Researcher: The target is the molybdopterin synthase sulfur carrier subunit from Leptospira wolffii.

Target sequence: MNIELYCFAAMKDYFPARDSLSLEKVETVADLRNHLAVLKPDSSDLLRLCRFAINHTIVADEVKLFDGATVAVLPPSSGG

Starting nanobody, numbered sequentially along the chain: QVQLQESGGGLVQAGGSLRLSCAASGISISTGLLAWYRQTPGKQRERIAIISNTGLANYVDSVKGRFTISRDDAKNTMYLQMNSLIPEDTAVYYCNLKNILPRSGDDFWGRGTQVTVSS

The predicted pose of the binder on its target:
Amino acid sequence: MNIELYCFAAMKDYFPARDSLSLEKVETVADLRNHLAVLKPDSSDLLRLCRFAINHTIVADEVKLFDGATVAVLPPSSGG
Amino acid sequence: QVQLQESGGGLVQAGGSLRLSCAASGISISTGLLAWYRQTPGKQRERIAIISNTGLANYVDSVKGRFTISRDDAKNTMYLQMNSLIPEDTAVYYCNLKNILPRSGDDFWGRGTQVTVSS
């Protein structure tokens, strides 16, 4: 599946502000969180603190992704 | 109680192979982010391989093509296959299990196993 990934604030130290990702075997937000951690392992501590949004709605990690989804990665604004 | 137990370390000649195992008890690895680290005297511990819950793996350049990380969730065990070993691979090897989901902060380490590669 393909998604559009938007990274904000401190996450831009590890990933582009906007990127198109081609994903295999990734079904949920939890799977995406772990996938990003493997792509940039130094971001793992920050990723644990991030919330994810699909189409501007904050979602839990068990929520499934879909082809063409717009996904935002939102680190804490007030610290973790 | 959670434990990670490495095995498979030892002495091997350059060009040889070893397979390290890391068996977990007290916690399932199935949702975990798994990694192998190594440490040589006088240097900081470095992550050399990492694998996601879905099997995506990443390696540092110095081991890429020679080492393979894998996981067997049914046996609650991860592995490091080490081929074409060189003396520079001599180190203590540690397994690591990290859960990065928001409701968990699990970060567990094995006690390490020595790998020594002779020329």

Modeller: All structures and binding changes here are computed predictions, not observations.

Researcher: Does Thr31Gly/Asn53Val/Arg103His improve binding over the starting design?

Modeller: No, predicted binding declines sharply, and no reliable complex emerges. Asn53 in CDR2 hydrogen-bonds to target Asp31 and rests against target Asn34. Valine cannot make that bond, a plausible cause, since the other two positions have little contact to lose. The start remains the working design.

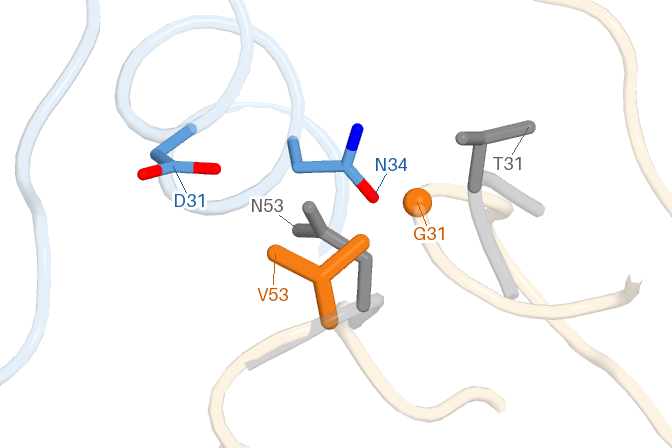
Asn53Val and Thr31Gly near target Asp31 and Asn34, with old side chains gray, new ones orange and target residues blue. Each close-up shows one of several predicted models, with close polar atoms joined by dashes; the text follows the consensus of the predictions, so the two can differ.

Researcher: Does Leu33Val/Asn99Asp/Leu101Asn/Arg103Pro cost us anything?

Modeller: No, it is predicted to gain binding, and becomes the working design. In CDR3, Leu101 only lies against target Ala30 and Asp61, whereas Asn101 hydrogen-bonds to the Ala30 backbone, Asn34 and Asp61. An amide seems to suit this polar patch. Asp99 makes a backbone hydrogen bond with target Arg48, which also gains a salt bridge from binder Asp107. Val33 shifts from target Ala37 to Asn34, and Pro103 makes no lasting contact. No replacement can take sole credit.

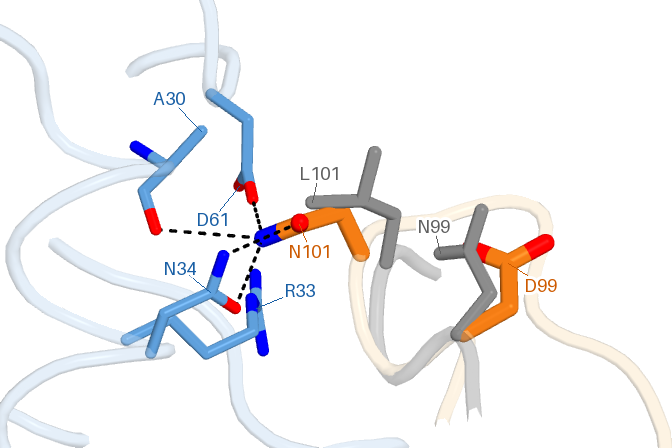
Leu101Asn and Asn99Asp with target Ala30, Arg33, Asn34 and Asp61.

Researcher: Is Ser52Met/Leu56Val/Pro102Phe an improvement?

Modeller: No, the model makes it a large step backward, without a dependable pose. Ser52 sits against target Asn34 and Val38, where methionine may not fit. Valine may fall short of target His35, Val38 and Leu39, which Leu56 covers, and phenylalanine changes the residue resting on target Arg33.

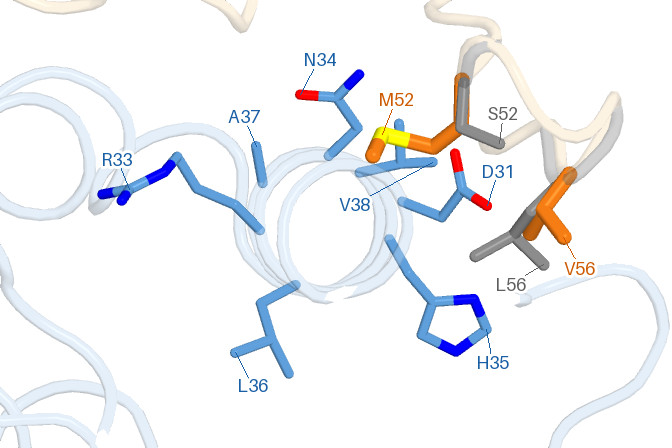
Leu56Val and Ser52Met, overlaid on the earlier pose, with target Asn34, His35 and Val38.

Researcher: What happens if we introduce Ala57Thr/Pro102Asp/Asp106Glu?

Modeller: Predicted binding decreases, so the working design stands. Pro102 leans on target Arg33, but aspartate leaves it and only grazes Arg48. Binder Thr31 and Asn53 lose hydrogen bonds to target Asn34, and Asp99 loses its bond to Arg48. Proline's rigidity may help hold the loop in place. Positions 57 and 106 make little or no contact either way.

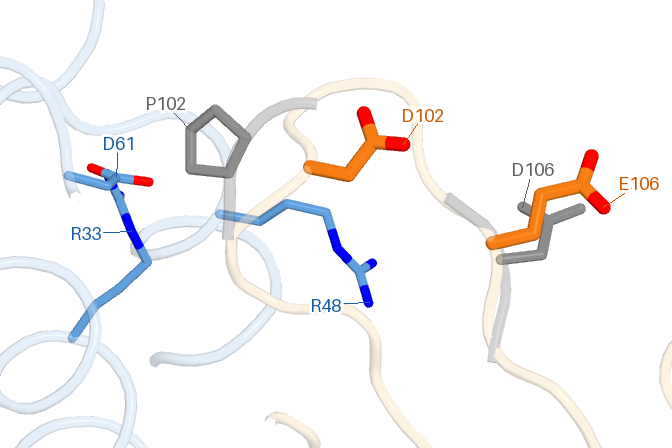
Pro102Asp and Asp106Glu with target Arg33, Arg48 and Asp61.

Researcher: Is Gly32Leu/Ala57Thr/Asp106Glu stronger or weaker?

Modeller: Stronger in the prediction, and it becomes the working design. The contacts don't explain why: Leu32 and Glu106 have no stable partner, and Thr57 just brushes target Val38. Binder Asn101 trades its bonds to target Ala30 and Asp61 for one to Arg33. The previous variant shares two of these replacements, so the difference lies in keeping Pro102, adding Leu32, or both.

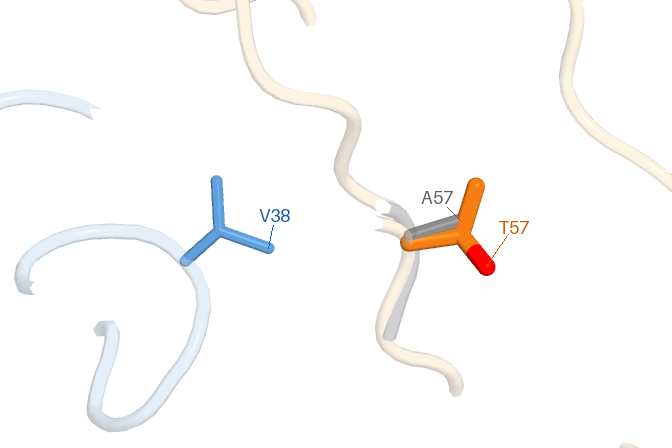
Ala57Thr beside target Val38.

Researcher: What is the expected outcome of Ser52Tyr/Asn53Val/Thr57Asp/Asn58Arg?

Modeller: Probably much diminished binding, and the model cannot place the nanobody with confidence. Valine gives up Asn53's hydrogen bonds to target Asp31 and Asn34. Tyrosine and arginine bring bulk beside target Val38, whose backbone Asn58 normally bonds to. Any of these could disrupt CDR2's fit.

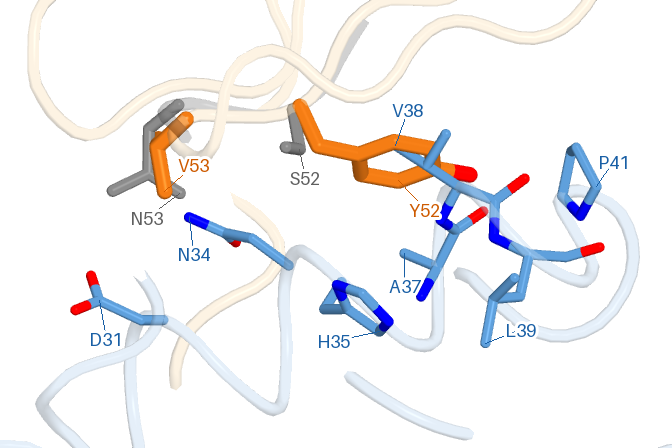
Asn53Val and Ser52Tyr, overlaid on the earlier pose, with target Asp31, Asn34 and Val38.

Researcher: Has binding improved with Leu56Asn/Ile100Val?

Modeller: No, computed binding declines steeply. Asn56 hydrogen-bonds to target His35 but abandons Val38 and Leu39, suggesting that a polar bond is a poor trade for covering those hydrophobic side chains. The shorter Val100 keeps target Arg33 and Asn34 and picks up Ala37, but no longer reaches Arg48.

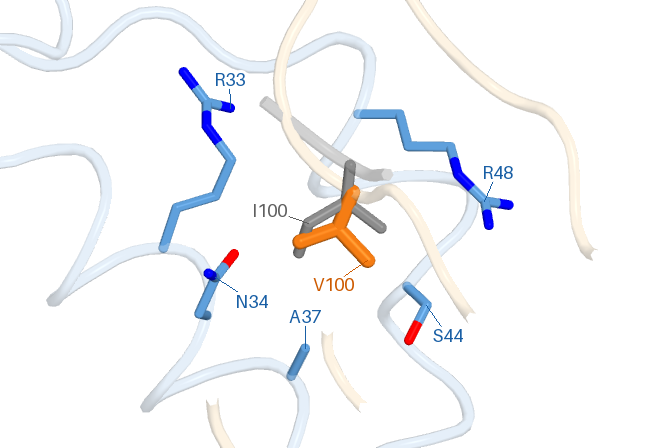
Ile100Val with target Arg33, Asn34, Ala37 and Arg48.

Researcher: Is there a binding cost to Ile100Met/Gly105Gln?

Modeller: No, the prediction is a gain, making this the working design. The long, flexible Met100 leaves target Arg33 and Asn34 to lie along Ala37, Ser44 and Arg48. Gly105 bonds to Arg48 through its own backbone, whereas Gln105 lies against that residue and hydrogen-bonds to the target's backbone there. Binder Asn101 regains target Asp61 while losing bonds to Arg33 and Asn34. Closer packing around Arg48 may explain the gain, though the two replacements can't be separated.

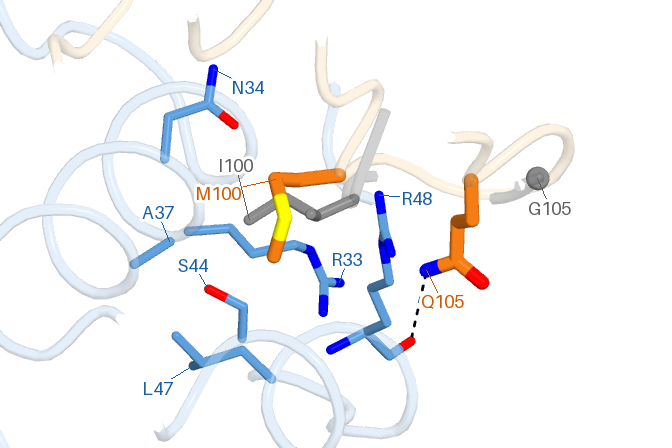
Ile100Met and Gly105Gln with target Ala37, Ser44 and Arg48.

Researcher: Does Asn58Phe/Asp99Glu improve on the working design?

Modeller: No, it is modelled as a big step backward. Asn58 now hydrogen-bonds to the backbone of target Val38 and Leu39. Phenylalanine touches Leu39 but has no polar group to offer. Glu99 also loses Asp99's backbone bond with target Arg48, so both CDR2 and CDR3 give up an anchor.

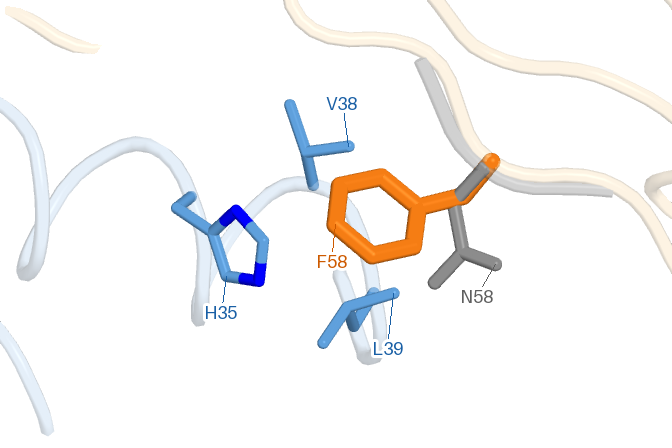
Asn58Phe with target His35, Val38 and Leu39, the old binder overlaid on the new pose.

Researcher: Suppose we introduce Asn58Met/Lys98His. What happens?

Modeller: Binding decreases greatly in the model. His98 hydrogen-bonds to target Ser44 and Arg48, where lysine hardly makes contact. Met58, however, keeps only the packing on target Val38 and forfeits both backbone bonds. Those bonds appear to matter more than the new ones.

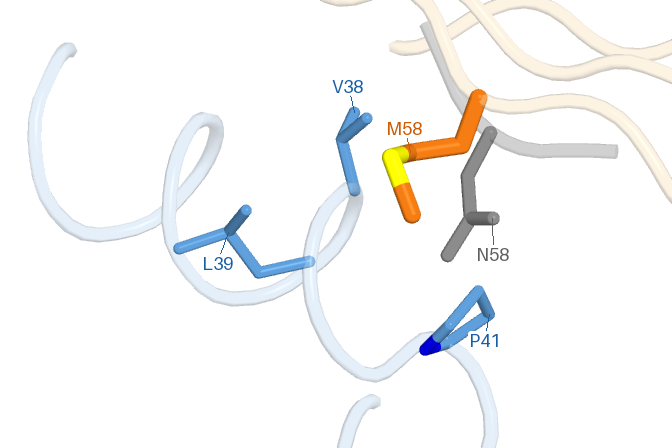
Asn58Met with target Val38, Leu39 and Pro41.

Researcher: Stronger or weaker for Val33Tyr/Thr57Met/Pro102Gln/Glu106Asp?

Modeller: Much weaker, by prediction. Tyr33 in CDR1 hydrogen-bonds to the backbone of target Ala37 but leaves Asn34, and binder Thr31 loses its bond to Asn34 too. The large ring may displace its neighbours. Gln102 swaps proline's contact with target Arg33 for a backbone bond with Arg48, while Asp106 loses the one Glu106 makes by now. Position 57 stays peripheral.

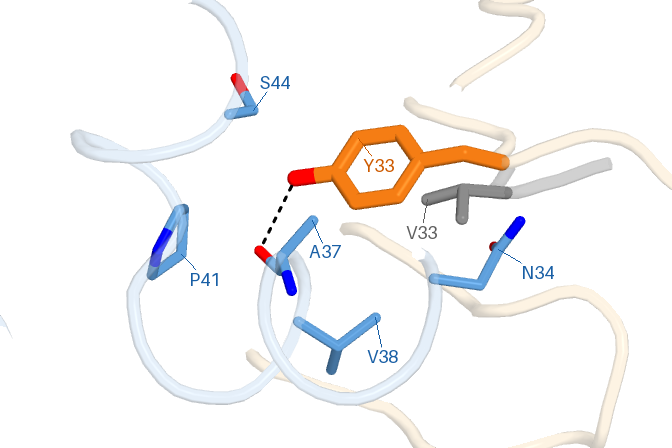
Val33Tyr with target Asn34, Ala37 and Val38.

Researcher: What should we expect from Ile50Tyr/Asn53Tyr/Pro102Arg?

Modeller: Probably far poorer binding, with no trustworthy pose. Ile50 fits against target Val38 and Pro41, and Asn53 against Asp31 and Asn34, so two aromatic rings may crowd the helix. Arg102 would also put a positive charge near target Arg33.

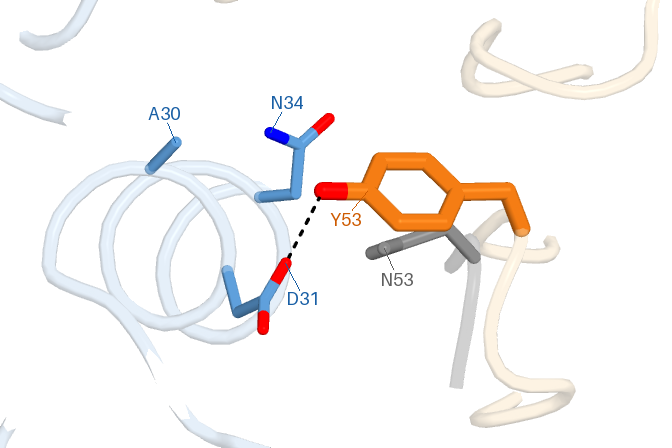
Asn53Tyr with target Ala30, Asp31 and Asn34.

Researcher: Does binding improve with Ile51Val/Asn53Asp/Asn58Asp/Glu106Tyr?

Modeller: No, it is predicted to decline heavily, and no convincing complex forms. Aspartate has asparagine's shape, but its charged side chain cannot donate a hydrogen bond. Asp53 would face the like charge of target Asp31, and Asp58 could not donate to backbone carbonyls at target Val38 and Leu39. Those seem likelier causes than the marginal position 51 or position 106, whose bond uses its backbone.

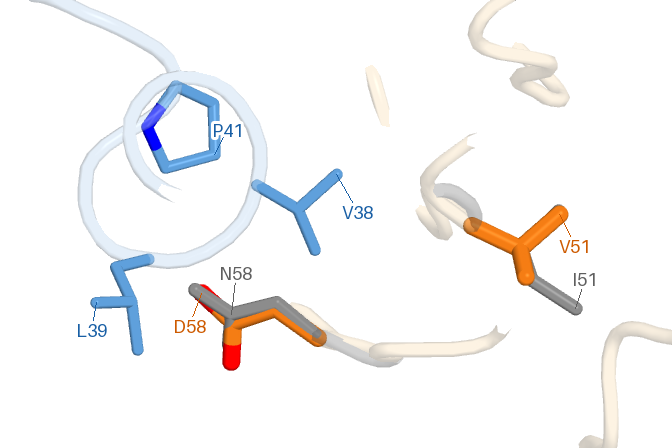
Asn58Asp and Ile51Val, overlaid on the earlier pose, with target Val38, Leu39 and Pro41.

Researcher: Would Ser52Thr/Asn53Asp/Leu56Ser/Pro102Ile cost us binding?

Modeller: Yes, much of the predicted binding is lost, along with any well-defined pose. Asp53 again risks repelling target Asp31, and serine is too small and polar to replace Leu56 over target Val38 and Leu39. With those present, I can't judge the milder Ser52Thr, or the loss of Pro102 against target Arg33.

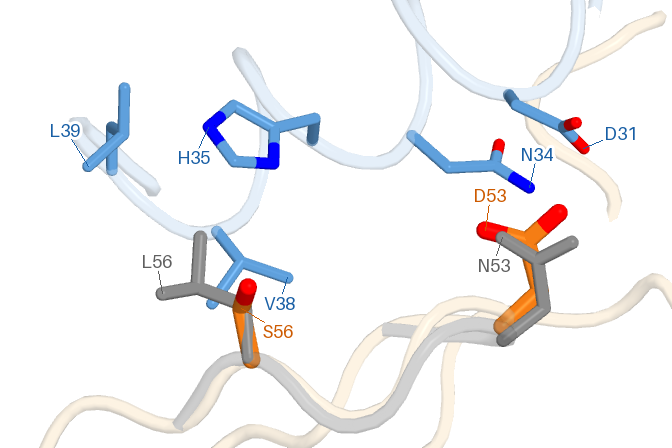
Asn53Asp and Leu56Ser, overlaid on the earlier pose, with target Asp31, Asn34, Val38 and Leu39.

Researcher: Is Val33Phe/Ser52Arg/Asn101Tyr/Asp107Glu a step forward?

Modeller: No, it is a major step backward in the model, which finds no secure placement. Val33 and Ser52 lie against target Val38, and Asn101 sits between target Ala30 and Asp61. All three become much larger, so crowding is plausible. Glu107 keeps the charge that pairs with target Arg48, but I can't tell whether the salt bridge survives.

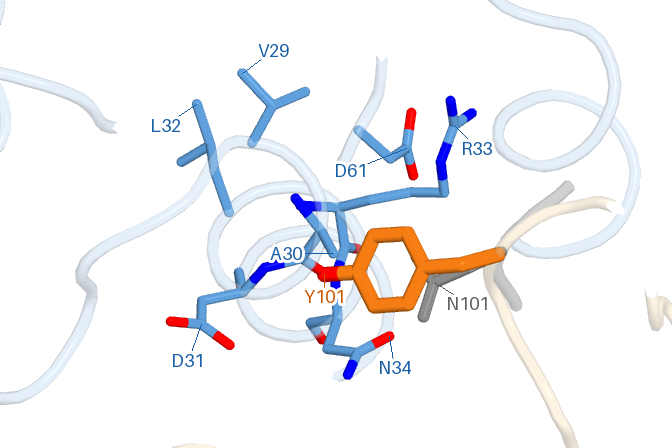
Asn101Tyr, overlaid on the earlier pose, with target Ala30, Arg33, Asn34 and Asp61.

Researcher: What happens to binding with Ile51Val/Thr54Ala/Asn58Tyr/Pro102Ala?

Modeller: It is computed to decrease substantially. Tyr58 moves onto target Pro41 and loses the backbone bonds to Val38 and Leu39, much as phenylalanine and methionine do. Ala54 keeps target Lys25 but misses Val26, and Ala102 lets go of target Arg33. Val51, like isoleucine, scarcely reaches the target.

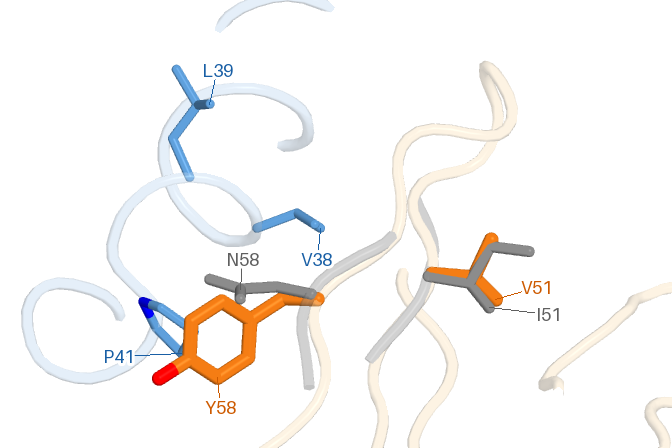
Asn58Tyr and Ile51Val with target Val38, Leu39 and Pro41.

Researcher: Which word fits Asn53Tyr/Lys98Asn/Pro102Ala, stronger or weaker?

Modeller: Weaker, by a wide predicted margin. Tyr53 still hydrogen-bonds to target Asp31, so a ring can fit here, but asparagine's bond to target Asn34 is gone, as is binder Thr31's. Ala102 again leaves target Arg33. Asn98 adds a hydrogen bond to target Arg48, apparently too little to compensate.

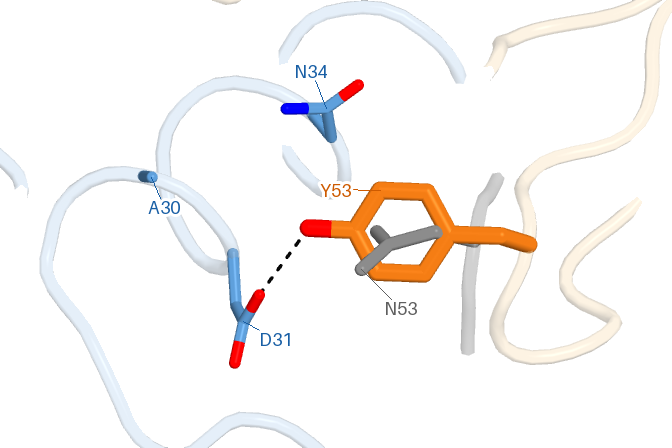
Asn53Tyr beside target Ala30, Asp31 and Asn34.

Researcher: Which design comes out best overall?

Modeller: The working design carrying Gly32Leu/Leu33Val/Ala57Thr/Asn99Asp/Ile100Met/Leu101Asn/Arg103Pro/Gly105Gln/Asp106Glu. It is predicted to bind far better than the start, with a confidently modelled interface.

Final sequence: QVQLQESGGGLVQAGGSLRLSCAASGISISTLVLAWYRQTPGKQRERIAIISNTGLTNYVDSVKGRFTISRDDAKNTMYLQMNSLIPEDTAVYYCNLKDMNPPSQEDFWGRGTQVTVSS

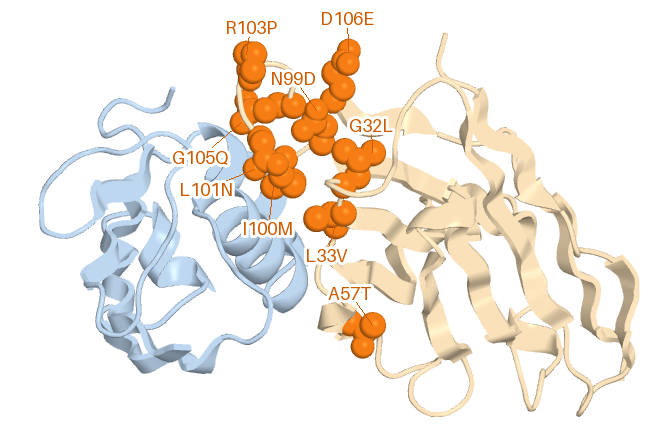
The whole final complex, target pale blue and binder pale orange, with side chains that differ from the start as orange spheres.

Researcher: What does this target want from a binder?

Modeller: The predictions favor keeping CDR2's close fit to the target helix running through Asp31 to Leu39. That means neutral amides at binder positions 53 and 58, one bonding to target Asp31 and Asn34 and the other to the backbone of Val38 and Leu39. It also means a small Ser52, with hydrophobic Ile50, Leu56 and CDR1's Val33 around target Val38. Framework Arg47 pairs with target Asp42, though no variant tests it.

In CDR3, they favor a polar Asn101 by target Ala30 and Asp61, Pro102 against target Arg33, and a long hydrophobic Met100. Target Arg48 is best surrounded, with backbone bonds from Asp99 and Glu106, packing from Gln105 and a salt bridge from Asp107.

They argue against bulk at binder positions 33, 50 and 52, acidic or nonpolar substitutes for the two CDR2 asparagines, a shorter residue at 56, and removing Pro102. Every variant changes several residues, so these preferences are inferences, best supported where they recur.